# Pairing Charge and Covering Grease on a Helical Surface

The target is a DUF2383 domain-containing protein from an unclassified member of the Spirochaetota; the sequence shown may be one domain of it. Its binding site poses an awkward chemical problem. Most of the surface is helix studded with arginine, lysine and glutamate, so positive and negative charges sit close together, and a binder side chain that pleases one neighbour may repel the next. Between the charges lie small greasy patches that reward close, water-excluding contact. The binder, a 78-residue miniprotein, answers with two helices, called helix 1 and helix 2 below.

No binding was measured here: the structures and the outcomes alike are computed.

Target sequence: MSIDSKIYDDFKGYNAYQIGDAEKIIRHRHSKNFSSLIEKIEGCEAKARDQRQIKILERILSVKNRMARMKKEVDERDAVFMTFHLKERLAQVDEEKLREIDFHVVDLMSHCEQILDSLTCSETDMHIIEKFSSINEYLREMEEHCHDRMKVFRKEILERD

Starting binder: MRSRREELERFFEESDQERKKFYEIQDALEEMLRKLSESGGSDEAMERIIKLLREVERMMDEAEDRKIEELERILRRR

In the starting model, binder Phe12 on helix 1 covered target Phe81, Arg154 and Leu158, while acidic residues on both helices paired with the target's arginines and lysines. Each step below was compared with the working design, meaning the best one so far.

## Helix 2 over Lys55 and Arg69

The first step was M46Y + M60Q, two swaps on helix 2. Together they were predicted to strengthen binding by a large margin, and both entered the working design. Met46 had rested against target Met126; Tyr46 lay against target Lys55 instead. Met60 had only touched target Arg69, whereas Gln60 touched it and hydrogen-bonded to it. A likely reason is that an aromatic ring and a polar amide suit positively charged neighbours better than methionine does. The two swaps were not tested apart.

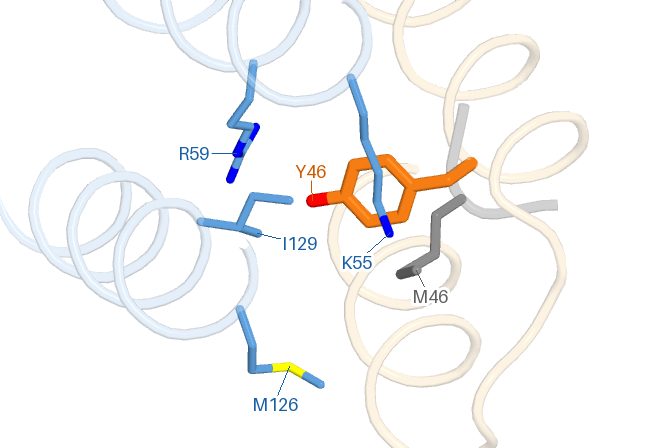
Close-up of M46Y, with the old side chain in gray, the new one in orange and target residues Lys55, Arg59, Met126 and Ile129 in blue. Throughout, dashed lines are the polar contacts of just the one model drawn; the text goes by what most predictions agree on, which may be fewer bonds.

## Phe12 and the neighbouring contacts

Next came F12Y on helix 1 with E47D on helix 2. Computed binding went down sharply, and the working design stayed as it was. Phe12 had covered target Phe81, Arg154 and Leu158; Tyr12 kept only Arg154. Glu47 had lain against target Ile54 and Lys55, and the shorter Asp47 held no lasting contact. Tyrosine's added hydroxyl may sit poorly against a greasy patch, though E47D could share the blame.

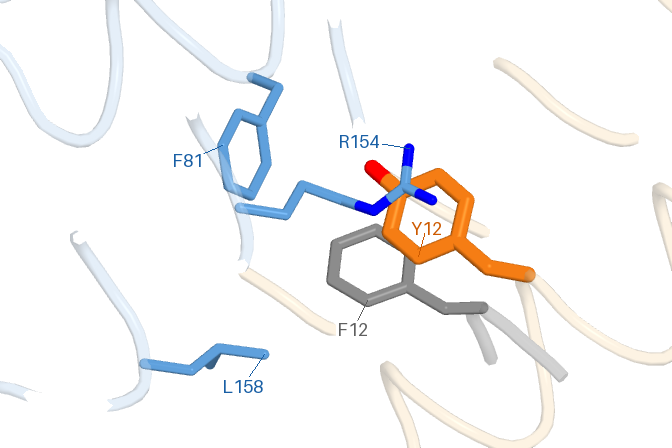
Close-up of F12Y, with target residues Phe81, Arg154 and Leu158.

R5L + E64A followed, one swap near the start of helix 1 and one on helix 2. The result was a large predicted loss, and neither was kept. In the working design, the Arg5 side chain hydrogen-bonded to the backbone of target Leu158, and Arg5 also met target Asp161. Glu64 formed a salt bridge with target Arg77, despite the like charge of target Glu73 nearby. The variant's modelled position was too uncertain to read new contacts from. Leucine and alanine cannot replace those polar side-chain interactions, which may explain the drop.

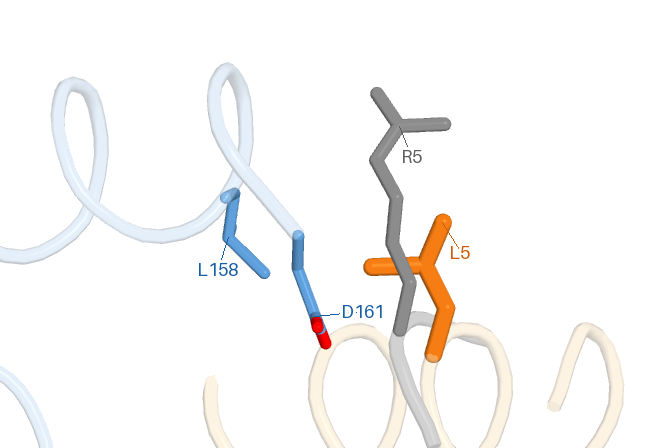
Close-up of R5L, with the variant laid onto the earlier design's pose, beside target residues Leu158 and Asp161.

The step after that was Q60E + D61Y, at adjacent positions on helix 2. It was predicted to weaken binding greatly, so it was set aside. Glu60 exchanged a hydrogen bond with target Arg69 for a salt bridge, and Tyr61 touched target Arg69 and Lys72 but gave up the salt bridge of Asp61 with Lys72. On helix 1, Phe12 lost its contacts with target Phe81 and Leu158. The bulk of Tyr61 may have disturbed the fit, but the local contacts alone do not settle the matter.

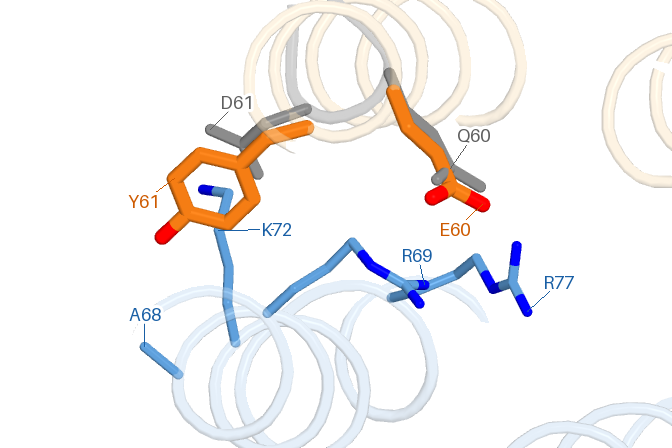
Close-up of D61Y and Q60E, with target residues Ala68, Arg69, Lys72 and Arg77.

F12L + R54M then returned to helix 1 and added a swap on helix 2. Again the predicted loss was large, and the working design was unchanged. Phe12 still covered target Phe81, Arg154 and Leu158 before the swap, while Arg54 paired with target Glu58 and lay against Leu61 and Ser62. No reliable placement emerged for the variant, so its contacts are unknown. Leucine is smaller and lacks an aromatic ring, and methionine carries no charge for Glu58; either could have contributed.

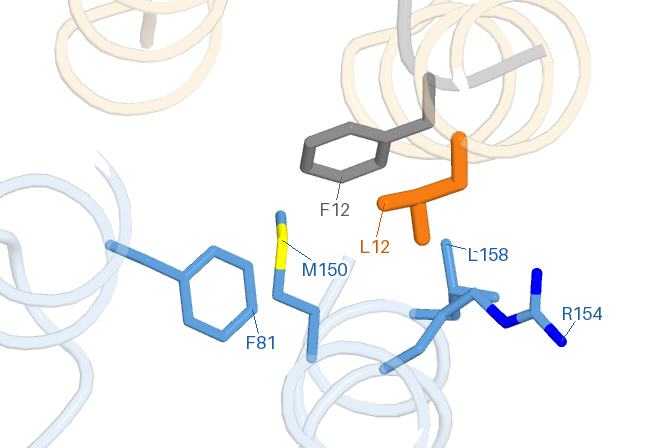
Close-up of F12L, with target residues Phe81, Met150, Arg154 and Leu158.

## Around Lys55, Glu58 and Arg59

With Y46Q + E47Y, two neighbouring positions on helix 2 changed. Computed binding fell by a large amount, and neither swap was adopted. Tyr46 had lain against target Lys55; Gln46 made only a glancing contact there. Tyr47 kept target Ile54 but traded Lys55 for Glu58. Losing the aromatic face beside Lys55 is a plausible cause, although E47Y changed at the same time.

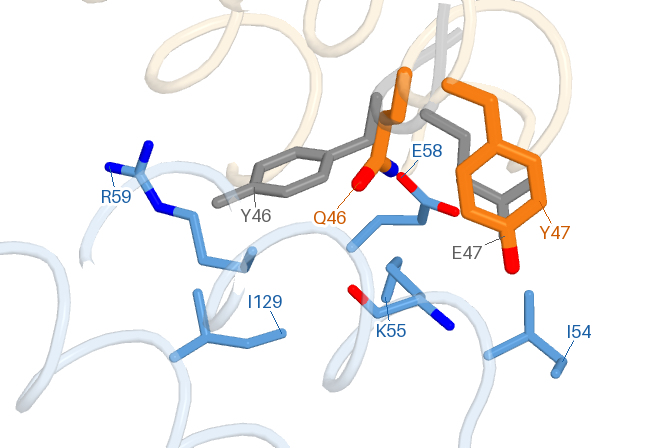
Close-up of E47Y and Y46Q, with target residues Ile54, Lys55, Glu58, Arg59 and Ile129.

I50E + E57A was also made on helix 2. A large predicted loss left the working design in place. Ile50 had rested against target Glu58 and Arg59, and Glu57 had hydrogen-bonded to target Ser62; both replacements lacked lasting contacts. The salt bridge between binder Asp43 and target Lys55 disappeared too. Glutamate at position 50 may have been repelled by target Glu58.

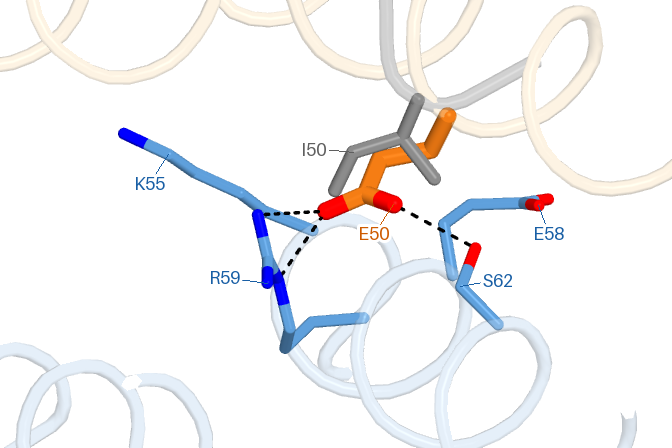
Close-up of I50E, with target residues Lys55, Glu58, Arg59 and Ser62.

In the next step, E30R on helix 1 was joined to E47Q on helix 2. The pair was predicted to weaken binding strongly and was not carried forward. Glu30 had formed a salt bridge with target Arg59 and a hydrogen bond with target Asn136. Arg30 lay against target Arg66, a like charge, while Gln47 touched target Ile54 and Glu58 only lightly. Reversing the charge at position 30 in an arginine-rich spot is the likeliest chemical objection.

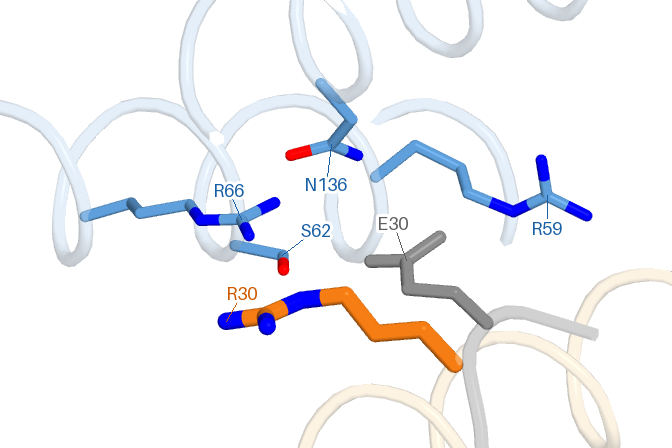
Close-up of E30R, with target residues Arg59, Ser62, Arg66 and Asn136.

D16A + R76Y paired a helix 1 position with one near the end of helix 2. Computed binding dropped sharply, so both swaps were left out. Asp16 had hydrogen-bonded to target His147 and formed a salt bridge with target Arg154, while Arg76 only grazed target Phe84. The variant's placement could not be trusted. Alanine can make neither of Asp16's polar interactions, which offers one possible reason.

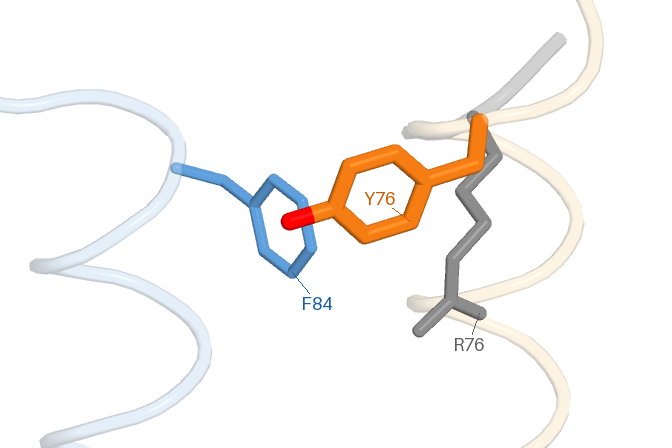
Close-up of R76Y, with the variant laid onto the earlier design's pose, beside target residue Phe84.

## The middle of both helices

Y23M on helix 1 and E57N on helix 2 made up the following step. A predicted gain, clear but smaller than the first, brought both into the working design. Met23 kept Tyr23's contacts with target Arg140 and Glu143. Glu57 had hydrogen-bonded to target Ser62; Asn57 instead hydrogen-bonded to the backbone of target Asn65 and to target Arg69. Elsewhere, binder Arg19 gained a salt bridge with target Glu144. The new hydrogen bonds of Asn57 may have helped, but the swaps were never separated.

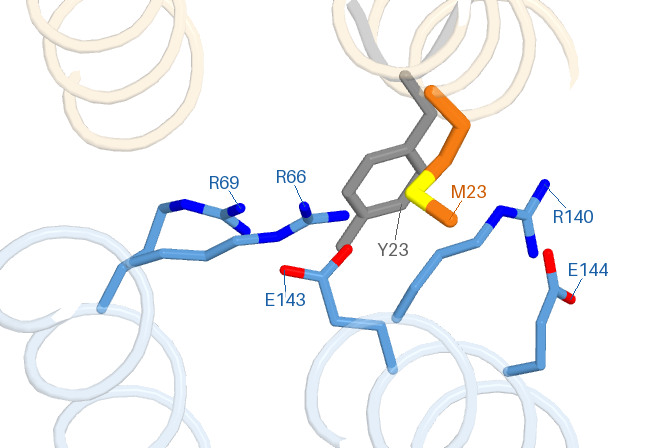
Close-up of Y23M, with target residues Arg66, Arg69, Arg140, Glu143 and Glu144.

Then came R19F on helix 1 with D61G on helix 2. Predicted binding was essentially unchanged, and the working design stood. Arg19 had hydrogen-bonded to the backbone of target Glu143, formed a salt bridge with Glu144 and lain against His147; Phe19 still touched all three. Gly61 lost the salt bridges of Asp61 with target Lys72 and Arg77. Continued contact by Phe19 may have offset part of the lost polar pairing.

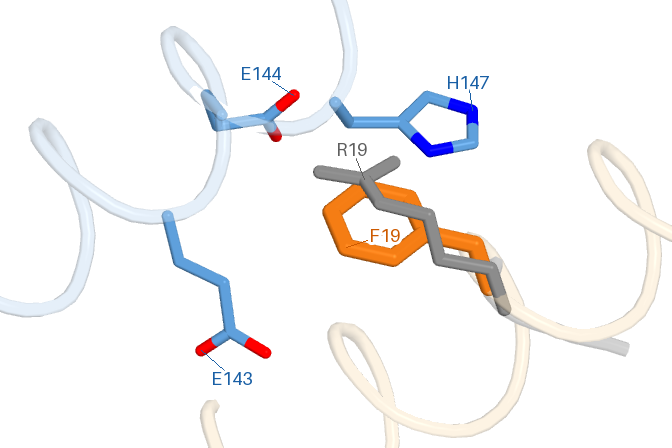
Close-up of R19F, with target residues Glu143, Glu144 and His147.

E64Y + E72V altered two positions on helix 2. The model saw no meaningful change in binding, and the swaps were not kept. Glu64 had paired with target Arg69 and Arg77 while sitting near the like charge of Glu73. Tyr64 lay against target Glu73 and Glu76 and hydrogen-bonded to the backbone of Glu73. Val72 lost Glu72's contacts with target Val80 and Phe84. Relief from the repulsion at Glu73 may have balanced the lost salt bridges.

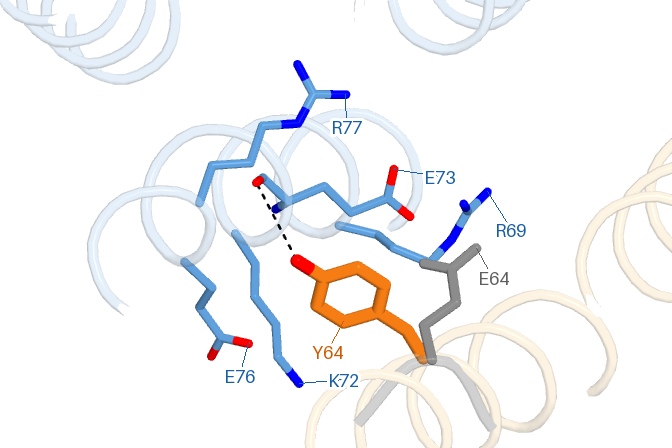
Close-up of E64Y, with target residues Arg69, Lys72, Glu73, Glu76 and Arg77.

## The charged rim

R4E + D27H placed both swaps on helix 1. Binding was predicted to weaken greatly, and the working design was retained. Arg4 had paired with target Asp161; Glu4 paired with target Arg160 instead. Asp27 had formed a salt bridge with target Arg140, which His27 reduced to a hydrogen bond. Glu4 may also suffer repulsion from nearby Asp161, but the separate effects are unknown.

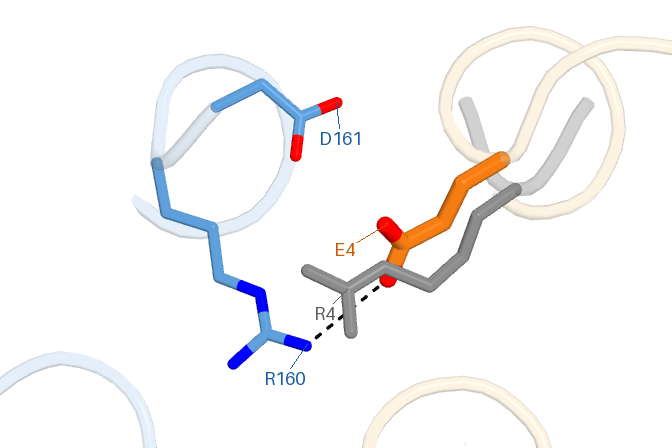
Close-up of R4E, with target residues Arg160 and Asp161.

E30Q + R34N likewise changed helix 1 alone. The outcome was a large predicted loss, and neither swap was taken up. Gln30 hydrogen-bonded to target Ser62 but lost Glu30's salt bridge with target Arg59 and hydrogen bond with Asn136. Arg34 had no lasting contact, whereas Asn34 hydrogen-bonded to Arg59. New hydrogen bonds evidently did not compensate in the model, perhaps because the negative charge facing Arg59 was gone.

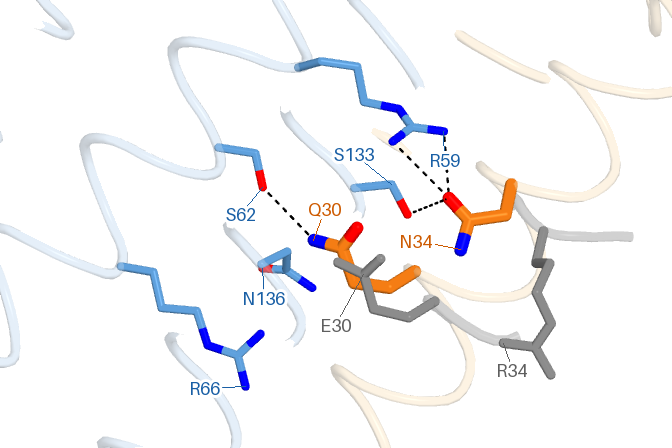
Close-up of E30Q and R34N, with target residues Arg59, Ser62, Arg66, Ser133 and Asn136.

R2K + D65S combined the loop before helix 1 with a position on helix 2. Computed binding held level, so the working design did not change. Neither Arg2 nor Lys2 had a lasting target contact. Asp65 had paired with target Lys72 and Arg77 near the like charge of Glu76; Ser65 kept only a hydrogen bond to Lys72. Less attraction and less repulsion may have roughly cancelled.

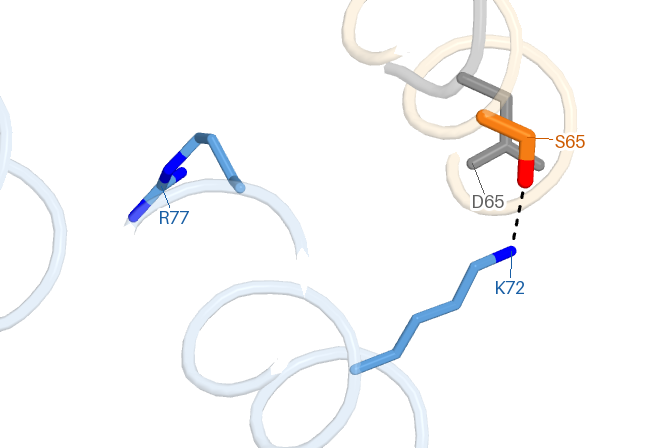
Close-up of D65S, with target residues Lys72 and Arg77.

R19F + E64Y brought together two swaps already seen with other partners. Predicted binding again stayed about the same, and they were not adopted. Phe19 touched target Glu143, Glu144 and His147, while Tyr64 lay against target Lys72 and Glu73 in place of Glu64's salt bridges with Arg69 and Arg77. The retained surface contact may have compensated for the lost charge pairs.

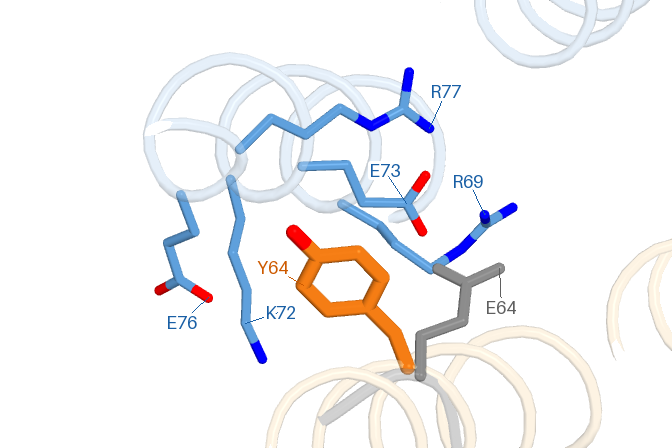
Close-up of E64Y, with target residues Arg69, Lys72, Glu73, Glu76 and Arg77.

R5T on helix 1 was tried with R54K on helix 2. No real shift in binding was predicted, and the working design remained. Thr5 lost Arg5's contacts with target Leu158 but kept the backbone hydrogen bond to Asp161 and added one from its side chain. Lys54 formed a salt bridge with target Glu58 and still touched Ser62, though not Leu61. Retaining polar contact at position 5 and positive charge at position 54 may explain the tolerance.

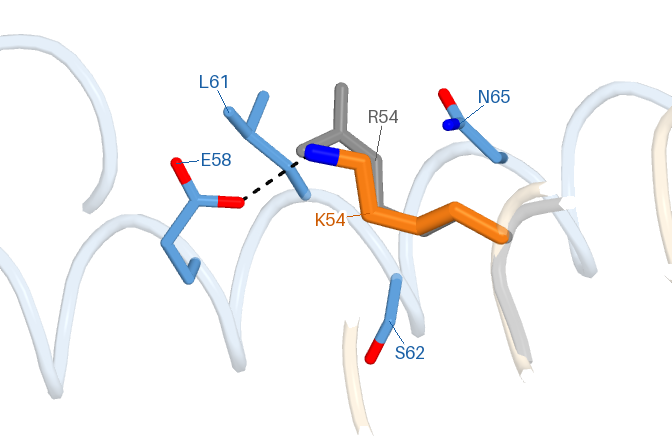
Close-up of R54K, with target residues Glu58, Leu61, Ser62 and Asn65.

## The assembled interface

The best design overall carried M46Y, M60Q, Y23M and E57N, and its computed binding was far stronger than the starting binder's.

Best design: MRSRREELERFFEESDQERKKFMEIQDALEEMLRKLSESGGSDEAYERIIKLLREVNRMQDEAEDRKIEELERILRRR

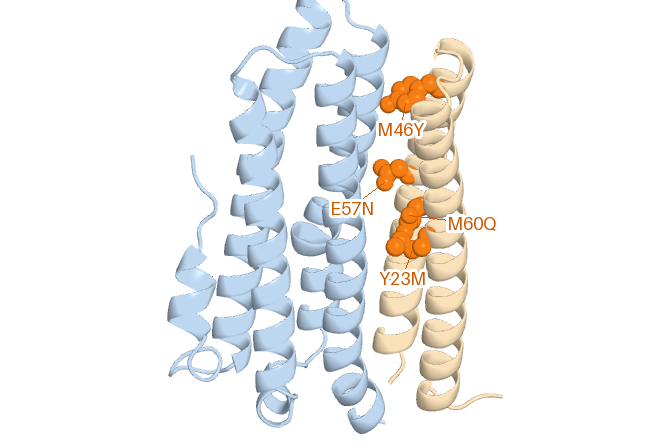
The whole final complex, with the target in pale blue, the binder in pale orange and the side chains that differ from the start as orange spheres.

## What this target wants from a binder

The predictions favor phenylalanine at position 12, against target Phe81, Arg154 and Leu158: tyrosine and leucine each appeared in pairs that lost heavily. They also favor tyrosine at 46, beside Lys55, and a greasy isoleucine at 50, beside Glu58 and Arg59. Gln60 and Asn57 suit the neighbourhood of Arg69, while Met23 serves well against Arg140 and Glu143. Because these swaps were made in pairs, their individual shares remain uncertain.

Charge matters most consistently at position 30. Both arginine and glutamine there accompanied large predicted losses, so an acid facing Arg59 is favored. Keeping Asp16 near His147 and Arg154, Asp27 near Arg140 and Arg4 near Asp161 is also sensible, though each rests on one paired test. Glu47 is best left alone for now, since all three replacements came in losing pairs, never in isolation.

Other positions look more forgiving. Phe19, Tyr64, Gly61, Ser65, Thr5 and Lys54 all appeared in pairs that left predicted binding level, so losing a salt bridge is not always costly. What the predictions advise against is placing like charges together, as with glutamate at 50 or arginine at 30, and assuming that any new hydrogen bond or salt bridge will repay the contacts it displaces.